# Shaping a minibinder against YxeO

The target is the putative amino-acid import ATP-binding protein YxeO, from unclassified Bacillota, possibly a single domain of it: MLRMQDVTVTFPSGRALDGFSLEVPTGSVVAVMGPSGCGKSTALRSIIRLVEPNSGQVTWMGEDVTAMSQSQLERFRRGVGLVFQRSNLISRLNVVRNVMLPMVAVGKSVDEAHDLSMRALAEVGMDSRADEDVRGLSGGEMQRVAIARAIADHPSLILWDEPTASLDPTLVVDVLSLMERLSRTLEATMVVVTHEIGFALRAAHNIVLMEAGAVVEQGAPDAVLANPLSDVGRRYARALAYAAAPLKENVAAL

The starting design is a 63-residue minibinder: MEDWEEWLEILQELEEFYNNGEGLFVPDDDDDDDDDDDDVFVLERILEYFKKQLKEQEAEEEQ

Here is the predicted structure of the unmutated complex.
Amino acid sequence: MLRMQDVTVTFPSGRALDGFSLEVPTGSVVAVMGPSGCGKSTALRSIIRLVEPNSGQVTWMGEDVTAMSQSQLERFRRGVGLVFQRSNLISRLNVVRNVMLPMVAVGKSVDEAHDLSMRALAEVGMDSRADEDVRGLSGGEMQRVAIARAIADHPSLILWDEPTASLDPTLVVDVLSLMERLSRTLEATMVVVTHEIGFALRAAHNIVLMEAGAVVEQGAPDAVLANPLSDVGRRYARALAYAAAPLKENVAAL
Amino acid sequence: MEDWEEWLEILQELEEFYNNGEGLFVPDDDDDDDDDDDDVFVLERILEYFKKQLKEQEAEEEQ
């Protein structure tokens, strides 16, 4: 169980989180959605204290992350997979070495890191390209390698920060389909910051809608979208209805 | 097959490039430095961890 309770984050520019609360049952997938600038990425980064909360509590599997010492935090972070908007691949390393890097850095044997990395690359469809230079990959291929890096050591928690936002639209569906498959085959807890309603409907157990640094609505995706209670929820329900509408009968009558 | 000595050279080279401010990550087509701070933070944590592991391994070998 991941739990965030009344988390507040204040920057010089203003309050990014304002009493933000979230519960993510173990093994479940939660999509965090809301308008640009509402604090979604700050909420995600607060989980592992890349951004330090000013107040509130974060707990993981009963342990208080907000109270962890530096060495406890490093150990916690080793069990967490991270996928950011940009792939963050190291240009001087080939594909498989990019995937291996986090494991070798924490002392895993090179042979074991390599085996795990090749399995992760196969999961994302990039194993045949393991020895290639990352600078020749498309943005979608780079993101698949970053996903492999995040999942290779079998994390118990995976945090996804707008993983398709920088991708060419023709590549977005391939990465979303991969994430959906991984959500069903991995035994990890997942928190996904995204604007992709389709992914949330297909893969999330719960959605959390944010506005102005706080949760304004949450629930099962179909329940929230069928009976939205917030302005944010009504906007997503409207967008879904537009995207799901069949061709108009006047088009068919032509 | 790679071994620890080869990876030690890789990690030391990455640290050198990082400390010199050279481009470590695959560049985007457009600008925008803000997201680079997150990338740098992740890499810093990895390199810091590597240094700690190396010191512990060296201490064990001296005994």

The site on the target includes a loop running from F84 to L93 and a hydrophobic helical stretch from M100 to V106. Arginines are plentiful, among them R45, R86, R92, R97 and R149. The binder has two helices joined by a long, acidic loop.

All structures and binding changes here are computed predictions, with nothing measured in the lab. Each round makes several substitutions together in the running best, so explanations that single one out are inferences.

## Round 1

Is the D35F, V42F, Q53Y variant predicted to bind more strongly than the starting design? Yes, and it becomes the running best.

The starting design cannot be placed reliably on the target, but this variant can. In the binder's second helix, F42 lies against target R149, and Y53 covers target V106 and G107. Binder F35, in the loop, finds no lasting partner, so the larger surfaces of the two helical rings are the likelier source of the gain.

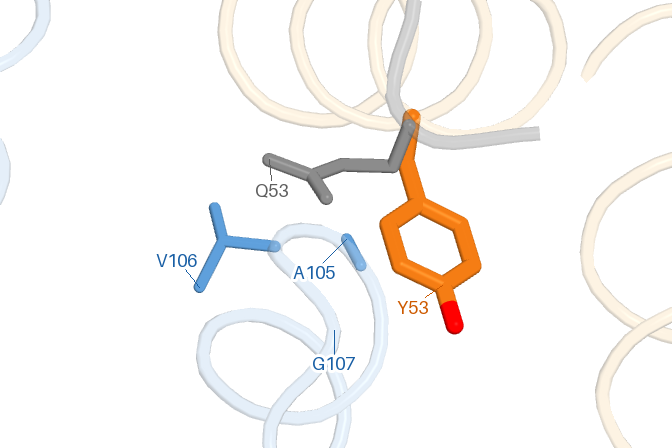
Q53Y beside target A105, V106 and G107, with the old side chain gray, the new one orange and target residues blue. These views use one predicted model apiece and draw its polar contacts as dashes; the text counts only contacts that most of the models share.

## Round 2

Does the F17L, D39E, F41L variant gain or lose predicted affinity? Neither, and the running best stays.

In the binder, L17 only grazes target R92, where phenylalanine rested, and the longer E39 gives up a hydrogen bond to target N88. Binder L41 still meets target L50, while binder E13 now leans on R92, perhaps offsetting the losses.

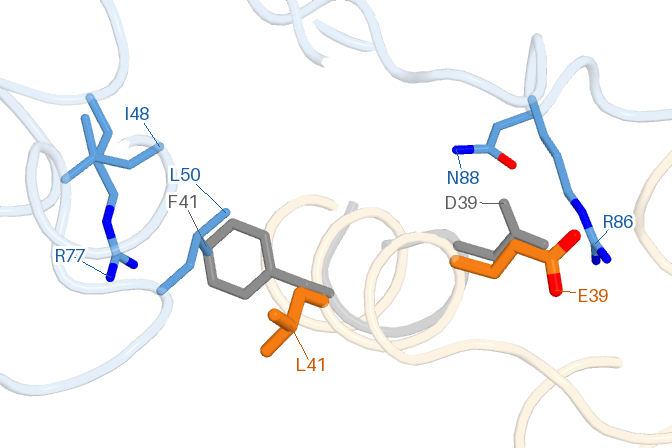
F41L and D39E with target I48, L50, R77, R86 and N88.

## Round 3

If F17A, D38E and E48S were made, would binding suffer? No, it is predicted to improve, and all three carry forward.

Binder S48 removes a negative charge beside target E74, plausibly easing repulsion. Binder E38 keeps the salt bridge to target R45 and also lays its longer side chain against it. Binder A17 hardly reaches target R92, but binder E22 and L24 now engage that arginine as E13 loses its salt bridge there.

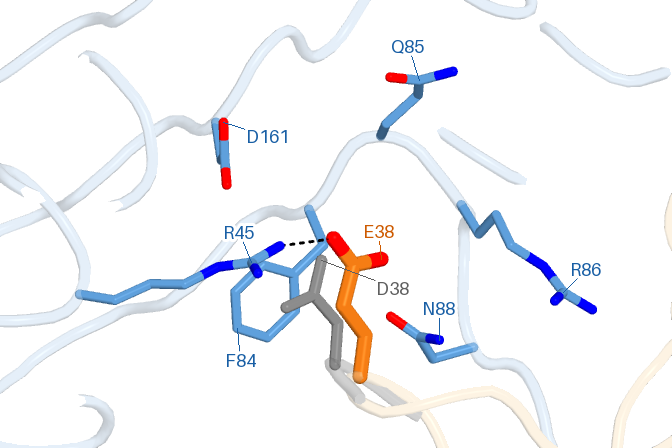
D38E among target R45, F84, R86 and D161.

## Round 4

Is binding gained or reduced with W7Y, L24Q and F42D? It is predicted to fall sharply, and the variant is dropped.

No reliable placement remains. In the running best, binder W7 spreads across target R97, M100, L101, V104 and V110, binder F42 sits against L101, P102 and R149, and binder L24 rests on R92. A smaller ring, a polar amide and an acid probably strip away too much hydrophobic contact at once.

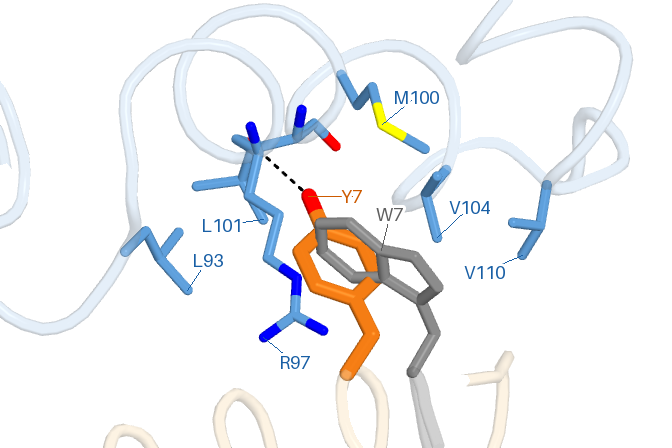
W7Y with target R97, M100, L101, V104 and V110.

## Round 5

Is the E13D, E22S, F25H variant a stronger binder than the running best? No, it is predicted to be weaker and is set aside.

Binder S22 cannot keep the salt bridge to target R92. Binder H25 gains a hydrogen bond to the backbone of target N88 but loses phenylalanine's hydrophobic contact with I90. Either loss could matter, whereas binder position 13 is marginal before and after.

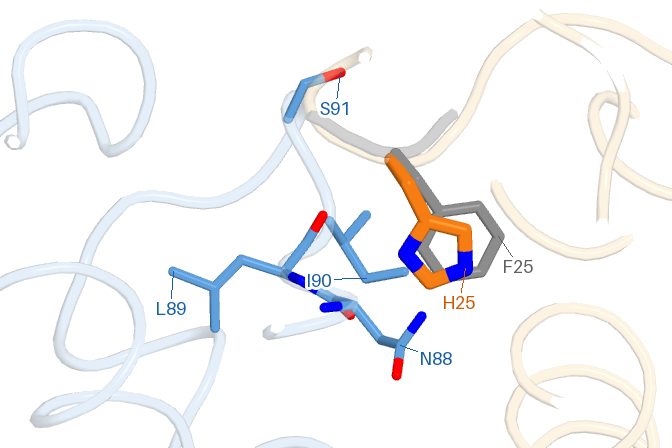
F25H beside target N88, L89, I90 and S91.

## Round 6

Does affinity rise or fall with E2Q, L11V and R45I in the binder? Predicted affinity falls, so the running best stands.

Binder Q2 replaces a salt bridge to target R97 with a hydrogen bond, and the shorter V11 no longer reaches target A105. Binder position 45 had little contact to lose. Elsewhere, binder W4, L24 and F42 slip from target V104, R92 and P102 respectively, suggesting a wider loosening.

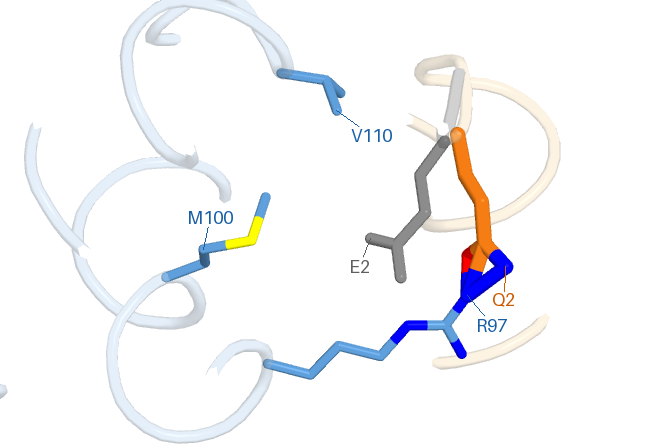
E2Q near target R97, M100 and V110.

## Round 7

Would M1K, E13I and I46T hurt binding? Yes, modelled binding suffers, and none is kept.

Binder I46 lies against target L101 and P102; the smaller, polar threonine retains only L101 and brings a hydroxyl to a hydrophobic patch. Binder F42 also loses P102, and K1 gives up methionine's contact with target H114. Binder position 13 stays peripheral, making it the least likely cause.

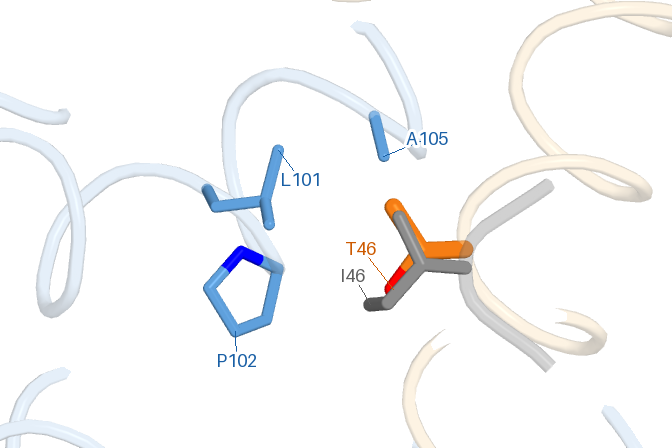
I46T with target L101, P102 and A105.

## Round 8

Is binding gained or reduced with E6D, L24K and D36L? It is greatly reduced in the prediction, and the variant is discarded.

The binder no longer has a dependable position on the target. Previously, its E6 and D36 formed salt bridges with target R97 and R86, and its L24 lay against R92. Leucine cannot pair with R86, and lysine puts a positive charge near R92, so a poorer charge match is a plausible cause.

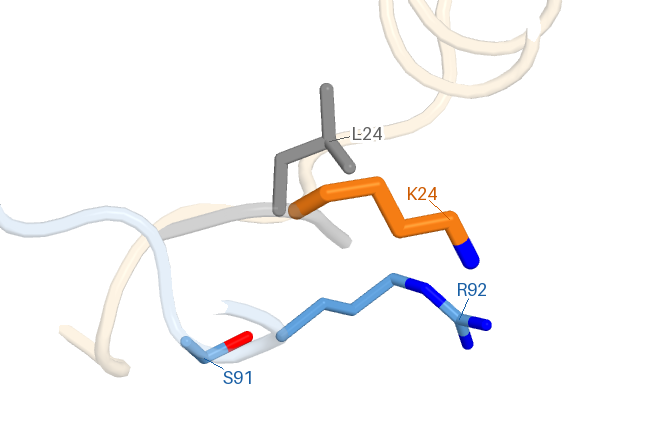
L24K beside target S91 and R92.

## Round 9

Does the M1Q, L24D, D32E variant bind more strongly than the running best? No, it is computed to be weaker and is not kept.

Binder D24 retains the backbone hydrogen bonds to target S91 and adds a salt bridge to R92, but binder E22 loses its own as E13 gains one. Rearranged charge pairs may be a poor exchange for leucine's nonpolar surface. Binder Q1 also lets go of target H114, while position 32 has no lasting contact either way.

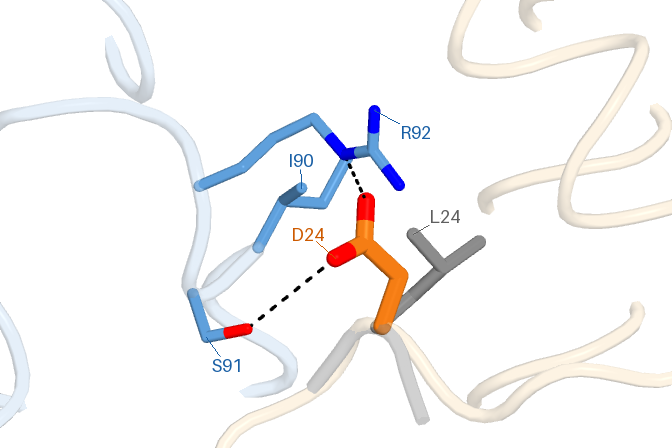
L24D beside target I90, S91 and R92.

## Round 10

Does the E13K, Y49L, Y53L variant lose or gain affinity? Predicted affinity is about the same, leaving the running best in place.

Binder L49 loses tyrosine's hydrogen bond to the target E74 backbone and its contact with R78, yet still meets E74, A105 and V106. Binder L53 keeps target G107, and binder R45 gains a salt bridge to E74. Neither ring appears essential here.

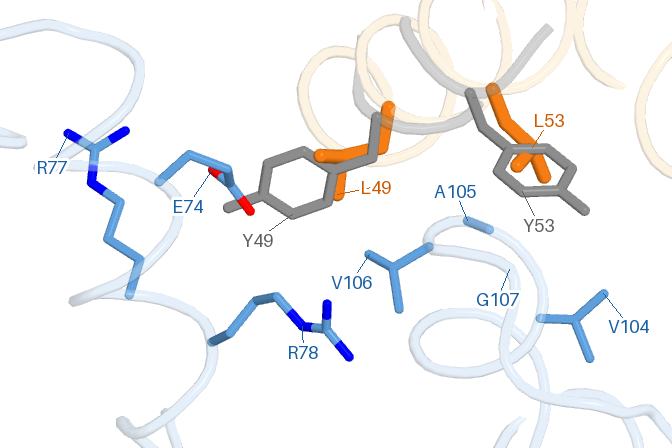
Y49L and Y53L with target E74, R78, A105, V106 and G107.

## Round 11

If E2D, V26I and Y49N were made, would binding suffer? No, predicted binding improves, giving a new running best.

The larger binder I26 reaches target V134 and R135 while keeping S91 and M142, although valine's contacts with L89 are absent in this model. Binder D2 preserves the salt bridge to target R97. Binder N49 touches only target V106, which Y53 now meets too. Isoleucine's extra reach is a reasonable, unproven explanation.

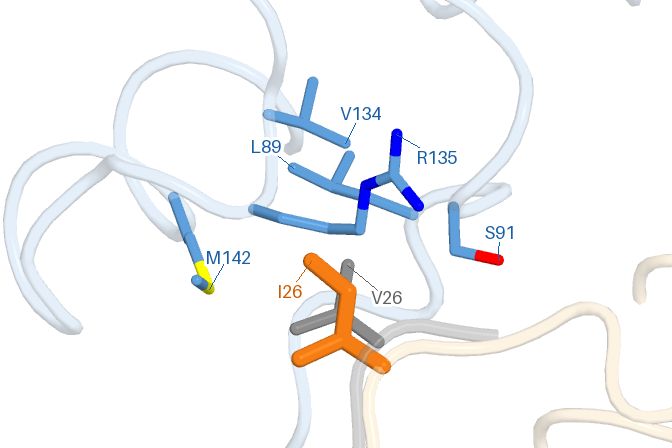
V26I among target L89, S91, V134, R135 and M142.

## Round 12

Is binding gained or reduced with D39N, L43M and F50W? The prediction is a gain, and these substitutions join the running best.

Binder W50 keeps the backbone hydrogen bond to target A105 and now also presses against that residue, as does binder I46. Binder N39 retains the hydrogen bond to target N88 without the salt bridge to R86, and M43 only brushes target I90. Closer packing around A105 may help, as may a new hydrogen bond from binder K52 to target S71.

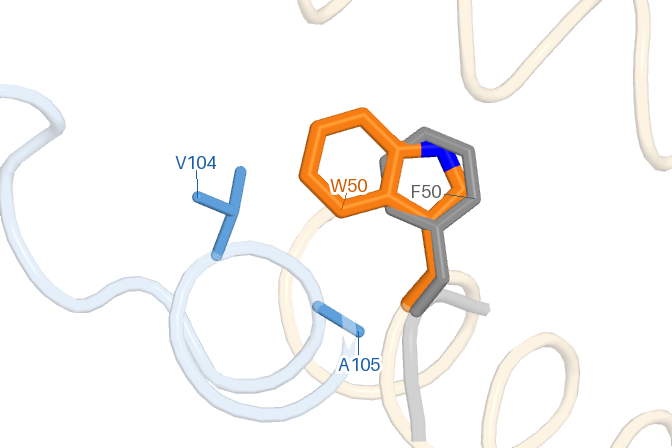
F50W beside target V104 and A105.

## Round 13

Is the L8K, I46V, E62L variant a stronger binder? No, it is predicted to be equivalent and is not adopted.

Binder positions 8 and 62 make no sustained contact with the target. Binder V46 keeps target L101 but loses P102 and A105, while binder M43 settles against target I90. Threonine at 46 also kept only L101, in a variant that fared worse, hinting that nonpolar character matters more here than size.

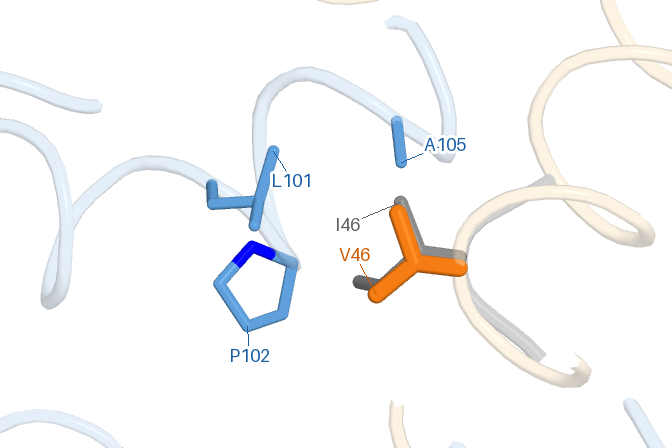
I46V with target L101, P102 and A105.

## Round 14

Does the M1Q, E38R, F42W variant gain or lose affinity? It loses predicted affinity, and the running best is unchanged.

Binder R38 exchanges a salt bridge with target R45 for a positive charge close to both R45 and R86, which is probably repulsive. The bulkier binder W42 meets target F84 and N88 in place of I90 and L101, so it may fit the hydrophobic patch less well. Binder Q1 keeps target H114 this time.

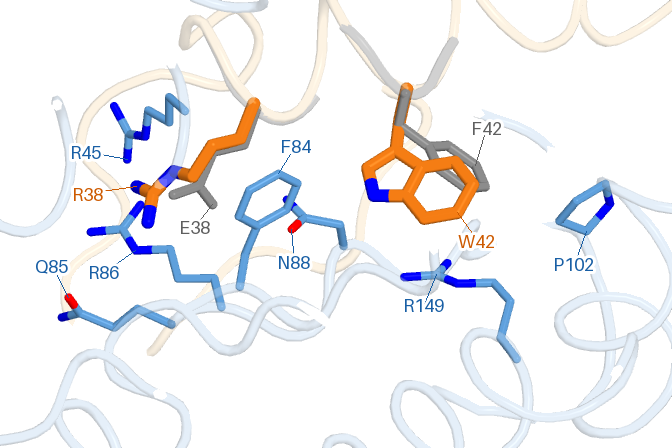
F42W and E38R with target R45, F84, R86, N88, P102 and R149.

## Round 15

Would binding suffer with E6D, D31E and K52R? No, it is expected to hold steady, and the running best stays.

The shorter binder D6 loses its salt bridge to target R97, and R52 loses the hydrogen bond to target S71 while staying near the like-charged R78. Binder E31 has no lasting partner, though binder F35 gains contact with target R86. Since E6D is tolerated here, L24K or D36L is the likelier culprit in round 8.

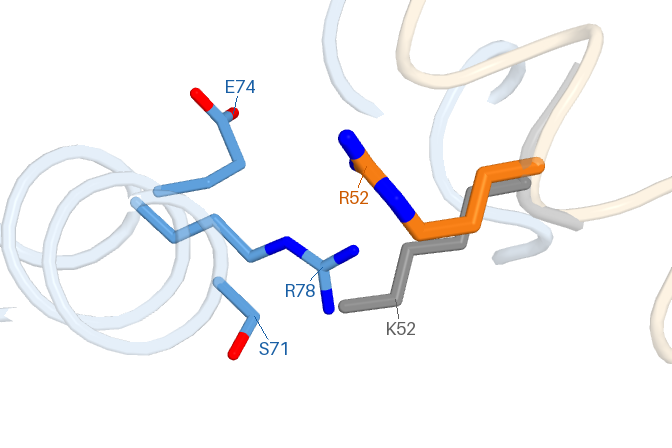
K52R near target S71, E74 and R78.

## Round 16

Is binding gained or reduced with F25T, F42E and K52E? Predicted binding is reduced, and the variant is dropped.

Binder E42 forms a salt bridge with target R149 but abandons I90, L101 and P102. Binder T25 also loses I90, and E52 disengages from the target. The new charge pair apparently cannot make up for the lost contacts, many of them hydrophobic.

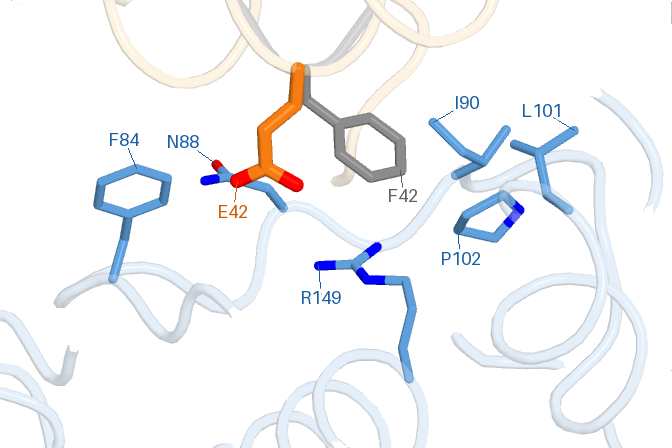
F42E among target F84, I90, L101, P102 and R149.

## The overall best

The best design comes from round 12 and carries the substitutions of rounds 1, 3, 11 and 12. It has a confidently modelled interface and is predicted to bind far better than the start.

Its sequence is: MDDWEEWLEILQELEEAYNNGEGLFIPDDDDDDDFDDENVFFMERILSNWKKYLKEQEAEEEQ

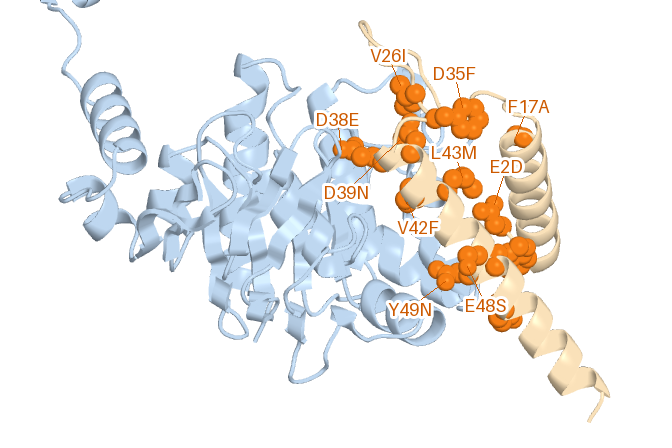
The final complex, with the target pale blue, the binder pale orange and side chains that differ from the start as orange spheres.

## What this target wants

The predictions favor hydrophobic cover for the target's M100 to V106 stretch, supplied by binder W4, W7, L11 and L14 in the first helix and F42, I46, W50 and Y53 in the second. Phenylalanine looks best suited to position 42, since variants carrying aspartate, glutamate or tryptophan there all fare worse, though always alongside other substitutions.

Along the target's loop, they favor backbone hydrogen bonds from binder L24 and I26 to target S91 and L89, both present in the final model, with nonpolar side chains at binder positions 24 to 26. Around these contacts, they favor acids facing arginines: binder D2 with target R97, E22 with R92, D28 with R86, and E38 with R45.

The predictions argue against positive charges at binder positions 24 and 38, and against polar replacements at 24, 25, 42 and 46, even when these offer a new hydrogen bond or salt bridge.